A histidine flanked by a pair of cysteines marked the binding site on the target, a heavy-metal-associated domain-containing protein from an unclassified Bartonella. The binder was a helical minibinder of 91 residues. All structures and outcomes described here were predictions from a structural model, plausible but never verified by measurement.

Target sequence: MSENADIVFRVADMTCGHCVKSVTNAIVEALPNAIVKADVASHLVTVSGTQDAAKVKQAIIDADYTPEAV

Starting binder: SKEEILDAVKRVIKEARDKNFEETFKLIYNTFLDKFKELFPNLSEEEVEEILIEFAIAMIADLDLHKEGRISEETVVRRMRRFFLEELAAN

Here is the predicted structure of the unmutated complex.
């Protein structure tokens, strides 16, 4: 079986509950089939349902946040 | 008005520089309560207060990042504007 790896970014400036909502909304708008798990405590954004890491990264940037590849 | 809210965000950034969490929360709450009532006229006072509390917590988090030099004043303004537009769309 093929392994489907999630796309993971660290977003250190995502520090509040509403920030999670903004980042999630931006990703889903860009990639409607994406499933987003964002965690403030770890600053990690994990995205499944897509392989387009560049588009995920750009969506986070467009929401005014700073993604780093993990 | 939207312009009044953005101007108020800029004033709070300046005034909050030397304030602790509780002082900053009170500043934001008092600065924005009437403005939020104007912009969400179909919501109850309780519903407006819930949005305002969430706004204040989000703004304090961004102000802390700004004081640490991690994000610019412009970024704080843009993020708080986005909060605002998202809540208008939802309500």
């Amino acid at each position: 079986m093929s392994e489907n790896a999630d796309i993971v970014f660290r977003v250190a400036d995502m520090t509040c509950g509403h920030c999670v909502k903004s980042v999630t909304n931006a990703i889903v708008e860009a990639l409607p089939n994406a499933i987003v798990k964002a965690d403030v405590a770890s600053h990690l954004v994990t995205v499944s349902g897509t392989q387009d890491a560049a588009k995920v990264k750009q969506a986070i940037i467009d929401a005014d946040y700073t993604p780093e590849a993990v | 008005s939207k312009e009044e809210i953005l101007d108020a965000v800029k004033r709070v950034i300046k005034e909050a520089r030397d304030k602790n969490f509780e002082e900053t929360f009170k500043l934001i709450y008092n600065t924005f309560l009437d403005k939020f009532k104007e912009l969400f006229p179909n919501l109850s006072e309780e519903e407006v207060e819930e949005i305002l509390i969430e706004f204040a917590i989000a703004m304090i988090a961004d102000l802390d990042l700004h004081k640490e030099g991690r994000i610019s004043e412009e970024t704080v303004v843009r993020r708080m504007r986005r909060f605002f537009l998202e809540e208008l769309a939802a309500n």

## Variant 1: Arg79His

Binder Arg79, on helix 4, hydrogen-bonded to the backbones of target Asp13 and Asp64, formed a salt bridge with Asp13 and lay against Tyr65. With histidine there, predicted affinity decreased sharply. No reliable binding arrangement emerged, probably because the shorter, mostly neutral histidine could not span those partners.

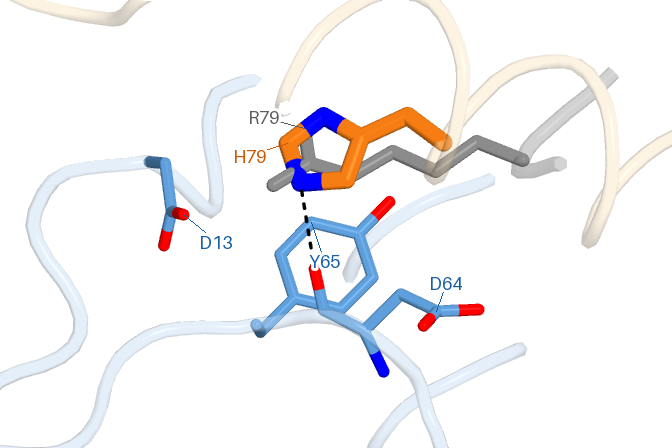
Arg79His near target Asp13, Asp64 and Tyr65, with the old side chain gray, the new one orange and target residues blue. In every panel, a dashed line is a polar contact in that particular model; the discussion ignores those that don't recur across predictions.

## Variant 2: Ala58Gln/Arg79Lys

This variant replaced the same arginine along with Ala58 on helix 3, which grazed target Cys16 and His18. It was inferior to the start by the score, and its placement was uncertain. Lysine kept the charge but lacked arginine's branched hydrogen-bonding group, a plausible cause, though the mutations were not separated.

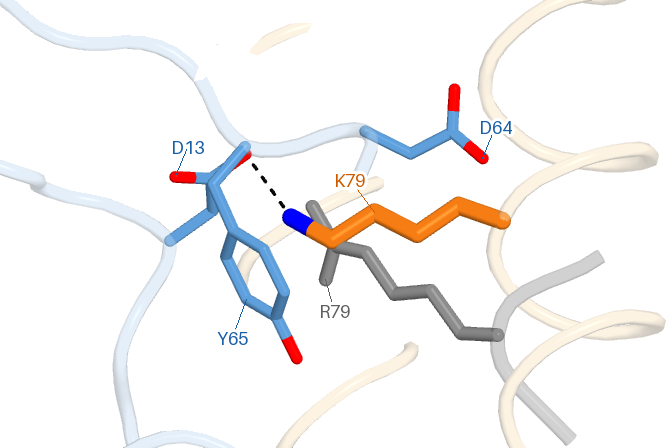
Arg79Lys with target Asp13, Asp64 and Tyr65.

## Variant 3: Phe83Glu

On helix 4, Phe83 rested against target His18. Glutamate was predicted to be very harmful, and the complex could not be modelled with confidence. The mutation likely removed useful packing and put a charge where water had limited access.

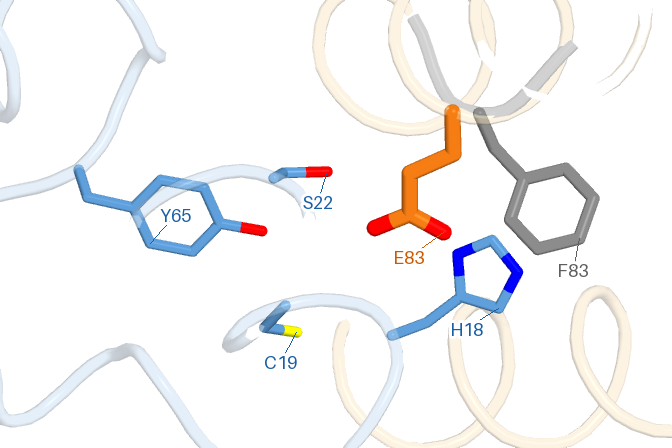
Phe83Glu beside target His18, Cys19, Ser22 and Tyr65.

## Variant 4: Phe36Leu/Ala58Gln

Phe36, on helix 2, had no lasting target contact, while Ala58 only brushed target Cys16 and His18. Predicted affinity increased, and both mutations entered the running best. Gln58 settled against target Cys16 and Cys19, binder Glu54 gained packing with target His18, and Leu36 stayed off the interface. Glutamine probably filled space that alanine left open, although an indirect contribution from Leu36 remained possible.

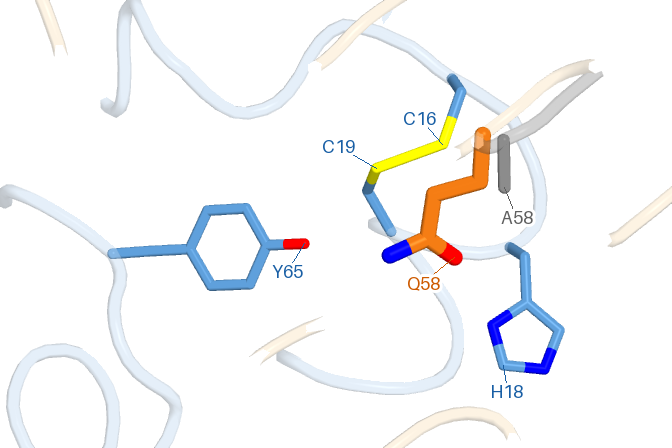
Ala58Gln among target Cys16, His18, Cys19 and Tyr65.

## Variant 5: Glu54Ser/Glu86Asp

Glu54, on helix 3, touched target His18 and formed a salt bridge with Lys21, while Glu86, on helix 4, leaned on target Ser22 and hydrogen-bonded to it. Shortening both gave a design far inferior by the score, with no dependable pose. Lost reach at either position could have been responsible.

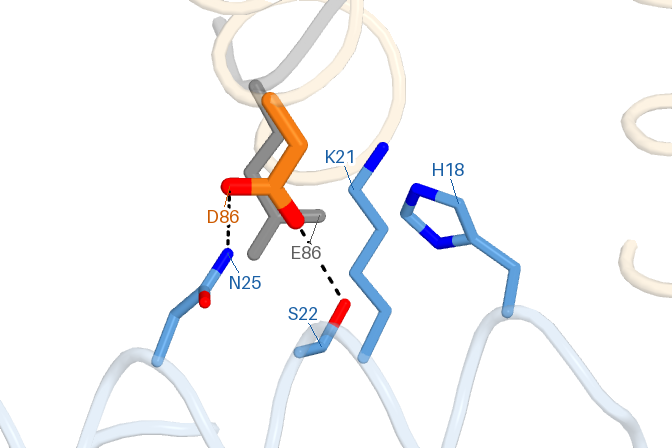
Glu86Asp with target His18, Lys21, Ser22 and Asn25.

## Variant 6: Arg82Glu/Phe83Leu

Arg82, on helix 4, hydrogen-bonded to the backbones of target Asp62 and Ala63, pressed against Ala63 and paired with the charge of Asp64. Its neighbour Phe83 met target His18. Predicted affinity decreased steeply, and no trustworthy interface formed. Glutamate may have repelled the target's aspartates, and leucine may have covered the histidine less well than a flat ring.

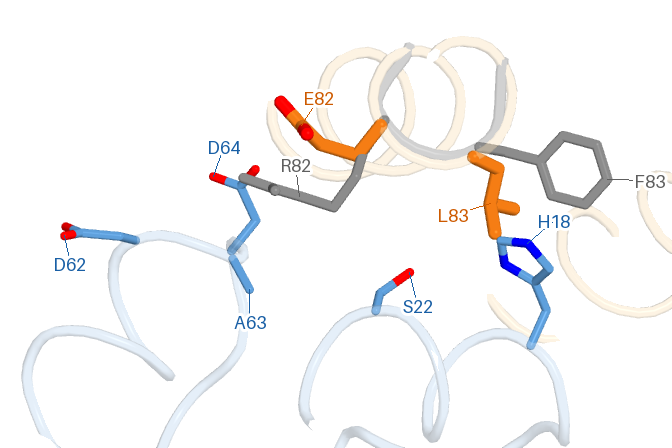
Arg82Glu/Phe83Leu laid onto the earlier design's pose, with target His18, Ser22, Asp62, Ala63 and Asp64.

## Variant 7: Arg78Asp

Arg78, also on helix 4, lay along target Asp64 in a salt bridge. Reversing its charge was predicted to be strongly harmful. The binder found no convincing position, consistent with an attraction turning into repulsion between two carboxylates.

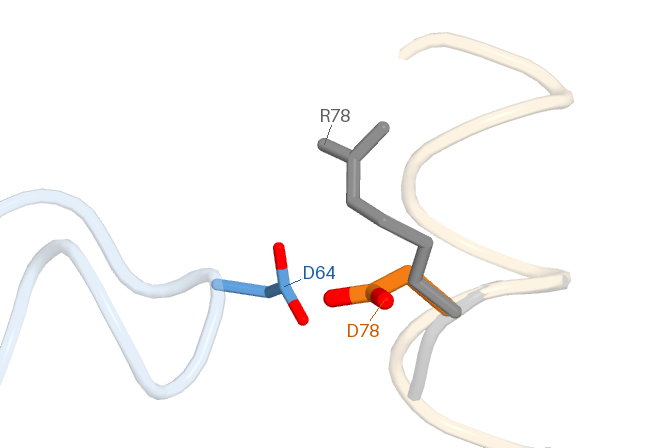
Arg78Asp superimposed on the earlier design's pose, next to target Asp64.

## Variant 8: Gln58Leu

In the running best, Gln58 contacted target Cys16 and Cys19. Leucine was far inferior by the score. It packed against Cys16 and His18 but gave up Cys19, suggesting that a forked, nonpolar side chain fitted this spot less well than a slender one with a polar tip.

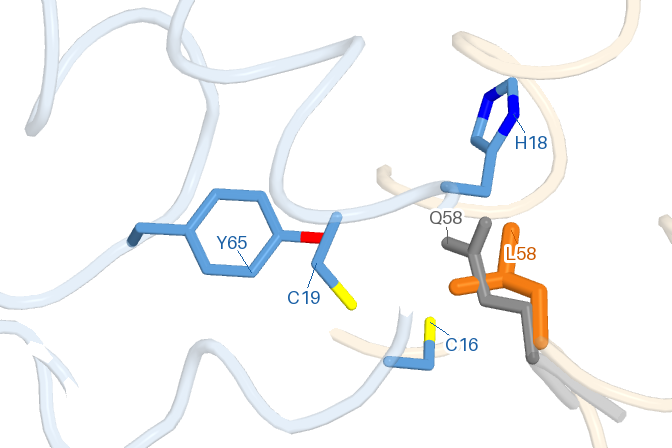
Gln58Leu with target Cys16, His18, Cys19 and Tyr65.

## Variant 9: Asn42His/Ile53Asp

Neither Asn42, in a binder loop, nor Ile53, on helix 3, consistently touched the target. The pair was predicted to be harmless, but brought no gain and was not kept. The new residues also lacked stable contacts, which probably explained the unchanged result.

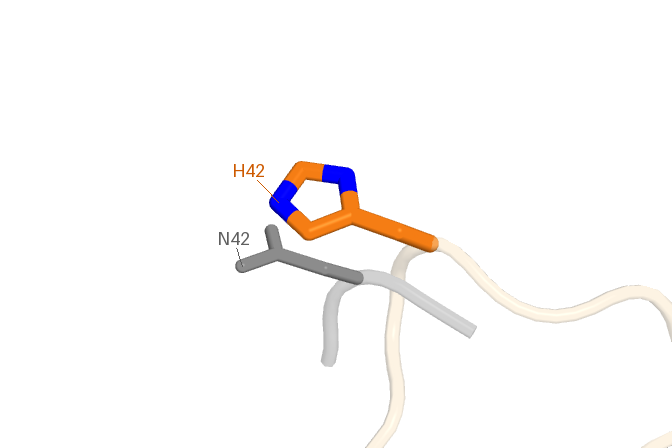
Asn42His, with no target residue near enough to draw.

## Variant 10: Glu86Ile

Glu86 sat against target Ser22 and shared a hydrogen bond with it. Isoleucine was predicted to be helpful and joined the running best. It packed against both His18 and Ser22 of the target, while binder Glu54 lost its packing with His18. Compact nonpolar contact here apparently outweighed an exposed hydrogen bond, for which water competes.

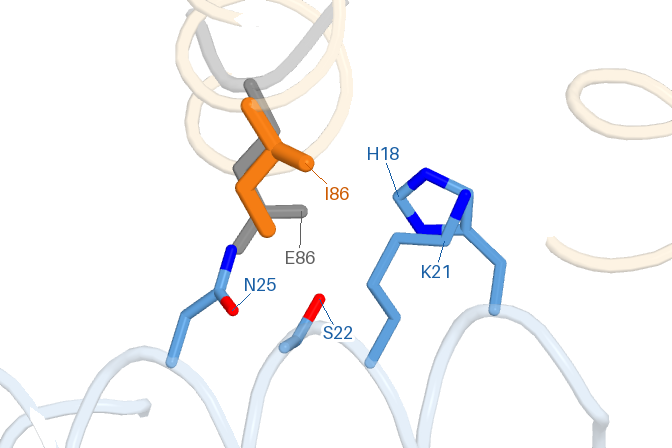
Glu86Ile facing target His18, Lys21, Ser22 and Asn25.

## Variant 11: Leu65Ala/Ile86Tyr

Leu65, on helix 3, leaned on target Asp13, and Ile86 on target His18 and Ser22. A large decrease in predicted affinity followed, leaving the pose unresolved. Alanine may have opened a gap, or tyrosine may have crowded the target helix.

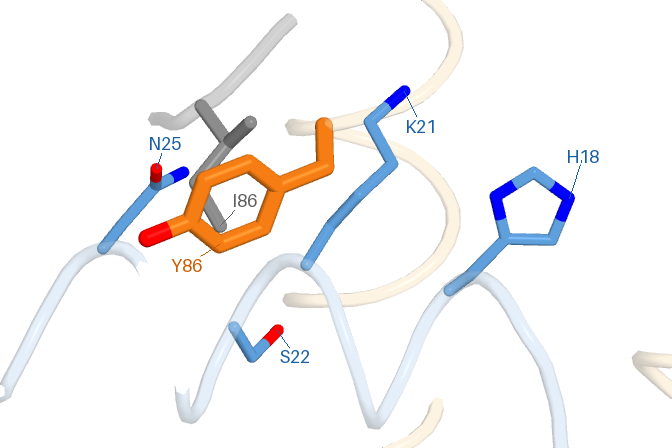
Ile86Tyr near target His18, Lys21, Ser22 and Asn25.

## Variant 12: Pro41Ser/Thr75Val

Pro41, in a binder loop, made no persistent target contact, and Thr75, on helix 4, only skimmed target Asp64. Superior by the score, this variant became the running best. Ser41 remained off the interface and Val75 still only skimmed Asp64, so the contacts did not explain the gain.

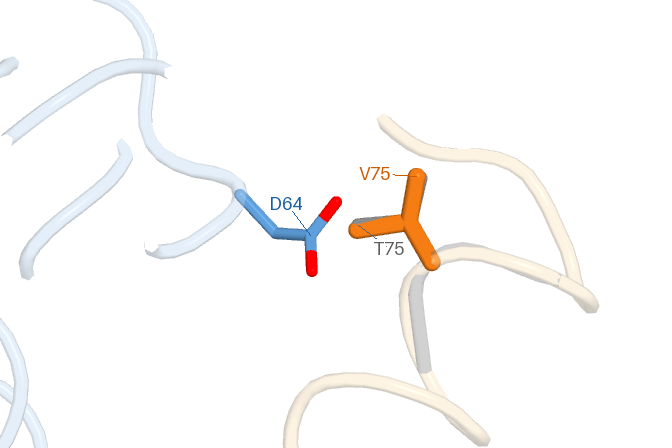
Thr75Val beside target Asp64.

## Variant 13: Thr24Ser/Ala61Asn

Thr24, on helix 2, had no regular target partner, while Ala61, on helix 3, lightly touched target Thr15 and Cys16. Predicted affinity decreased. The new residues showed the same contact pattern as the old, leaving the cause unclear.

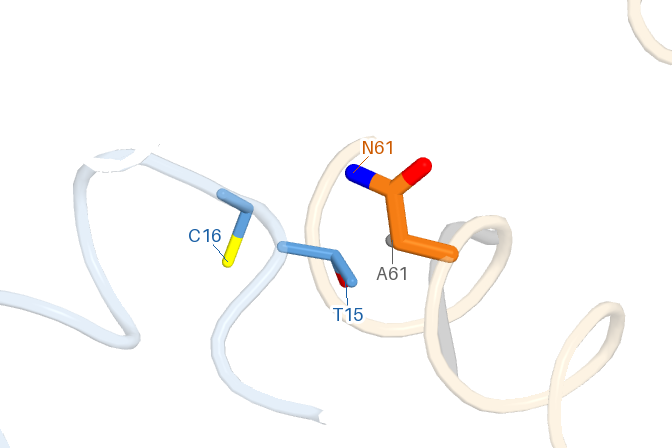
Ala61Asn with target Thr15 and Cys16.

## Variant 14: Leu65Ala/Arg70Gln

Leu65 now lay across target Asp13 and Thr15, and Arg70, in a binder loop, grazed target Ala12 and Asp13. The double mutation was predicted to be very harmful, and no credible complex resulted. Both variants containing Leu65Ala had fared badly, which pointed to lost leucine packing without isolating it.

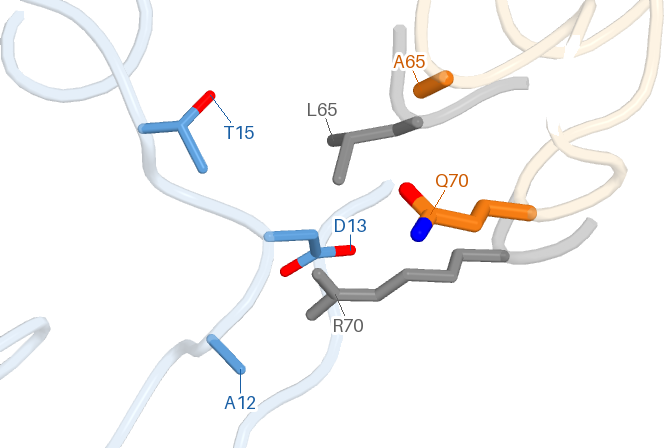
Leu65Ala/Arg70Gln near target Ala12, Asp13 and Thr15.

## Variant 15: Gln58Ile

By this stage, Gln58 hydrogen-bonded to target His18 as well as touching Cys16 and Cys19. With isoleucine, predicted affinity decreased greatly and the binder's placement became uncertain. Like leucine, it was branched and lacked the amide, and either feature could have spoiled the fit.

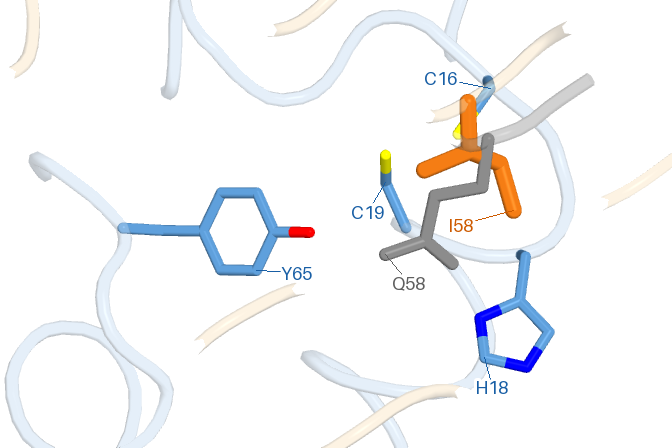
Gln58Ile among target Cys16, His18, Cys19 and Tyr65.

## Variant 16: Leu65His

Leu65 covered target Asp13 and Thr15. The histidine variant was far inferior by the score. His65 kept both contacts and added hydrogen bonds to Thr15 and the Asp13 backbone, but binder Arg79 lost its own bond to that backbone. The new bonds may have come at the expense of a more valuable one.

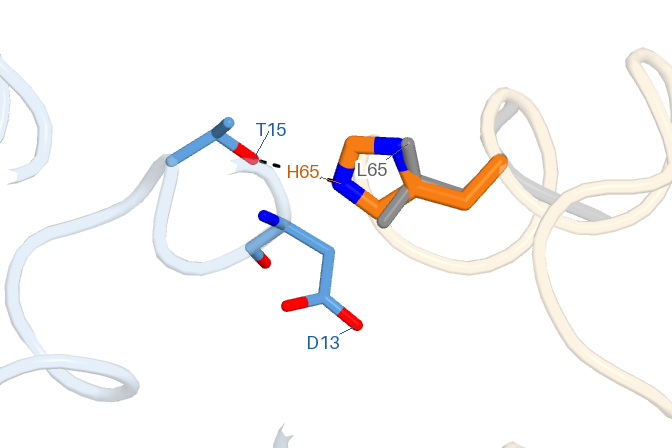
Leu65His against target Asp13 and Thr15.

## The final design

Variant 12 was the best overall, carrying Phe36Leu/Pro41Ser/Ala58Gln/Thr75Val/Glu86Ile. It was far superior to the start by the score, and its interface was predicted with confidence.

Final binder: SKEEILDAVKRVIKEARDKNFEETFKLIYNTFLDKLKELFSNLSEEEVEEILIEFAIQMIADLDLHKEGRISEEVVVRRMRRFFLIELAAN

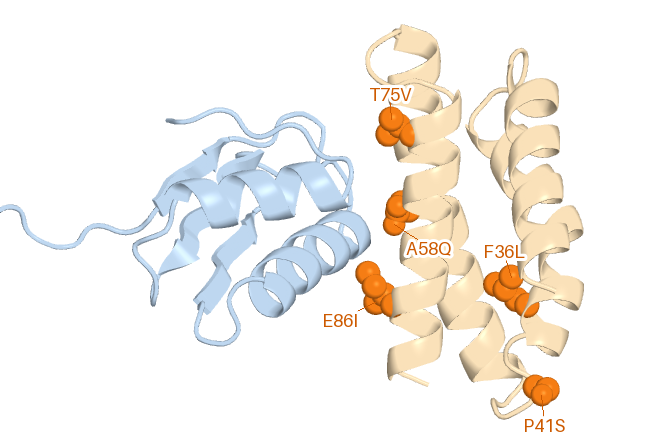
The final complex, with the target pale blue, the binder pale orange and side chains that differ from the start as orange spheres.

## What the predictions favored

The predictions favored arginines at binder positions 78, 79 and 82, offering salt bridges and backbone hydrogen bonds to the acidic target surface around Asp13, Asp62 and Asp64. Around target His18, they favored aromatic Phe83 and compact, nonpolar Ile86, with the unbranched, polar Gln58 reaching the cysteines. Nonpolar Leu65 suited the target loop at Asp13 and Thr15. Binder Glu54 and Glu87 paired with target Lys21, although Glu87 was never varied, and Glu54 and Arg82 were changed only alongside other residues.

The changes to avoid, by these predictions, were acidic residues at 78 or 83, histidine at 65 or 79, and branched hydrophobic residues at 58. Paired mutations argued less directly against shorter side chains at 54, 65 or 86, asparagine at 61, lysine at 79, glutamate at 82, leucine at 83 and tyrosine at 86.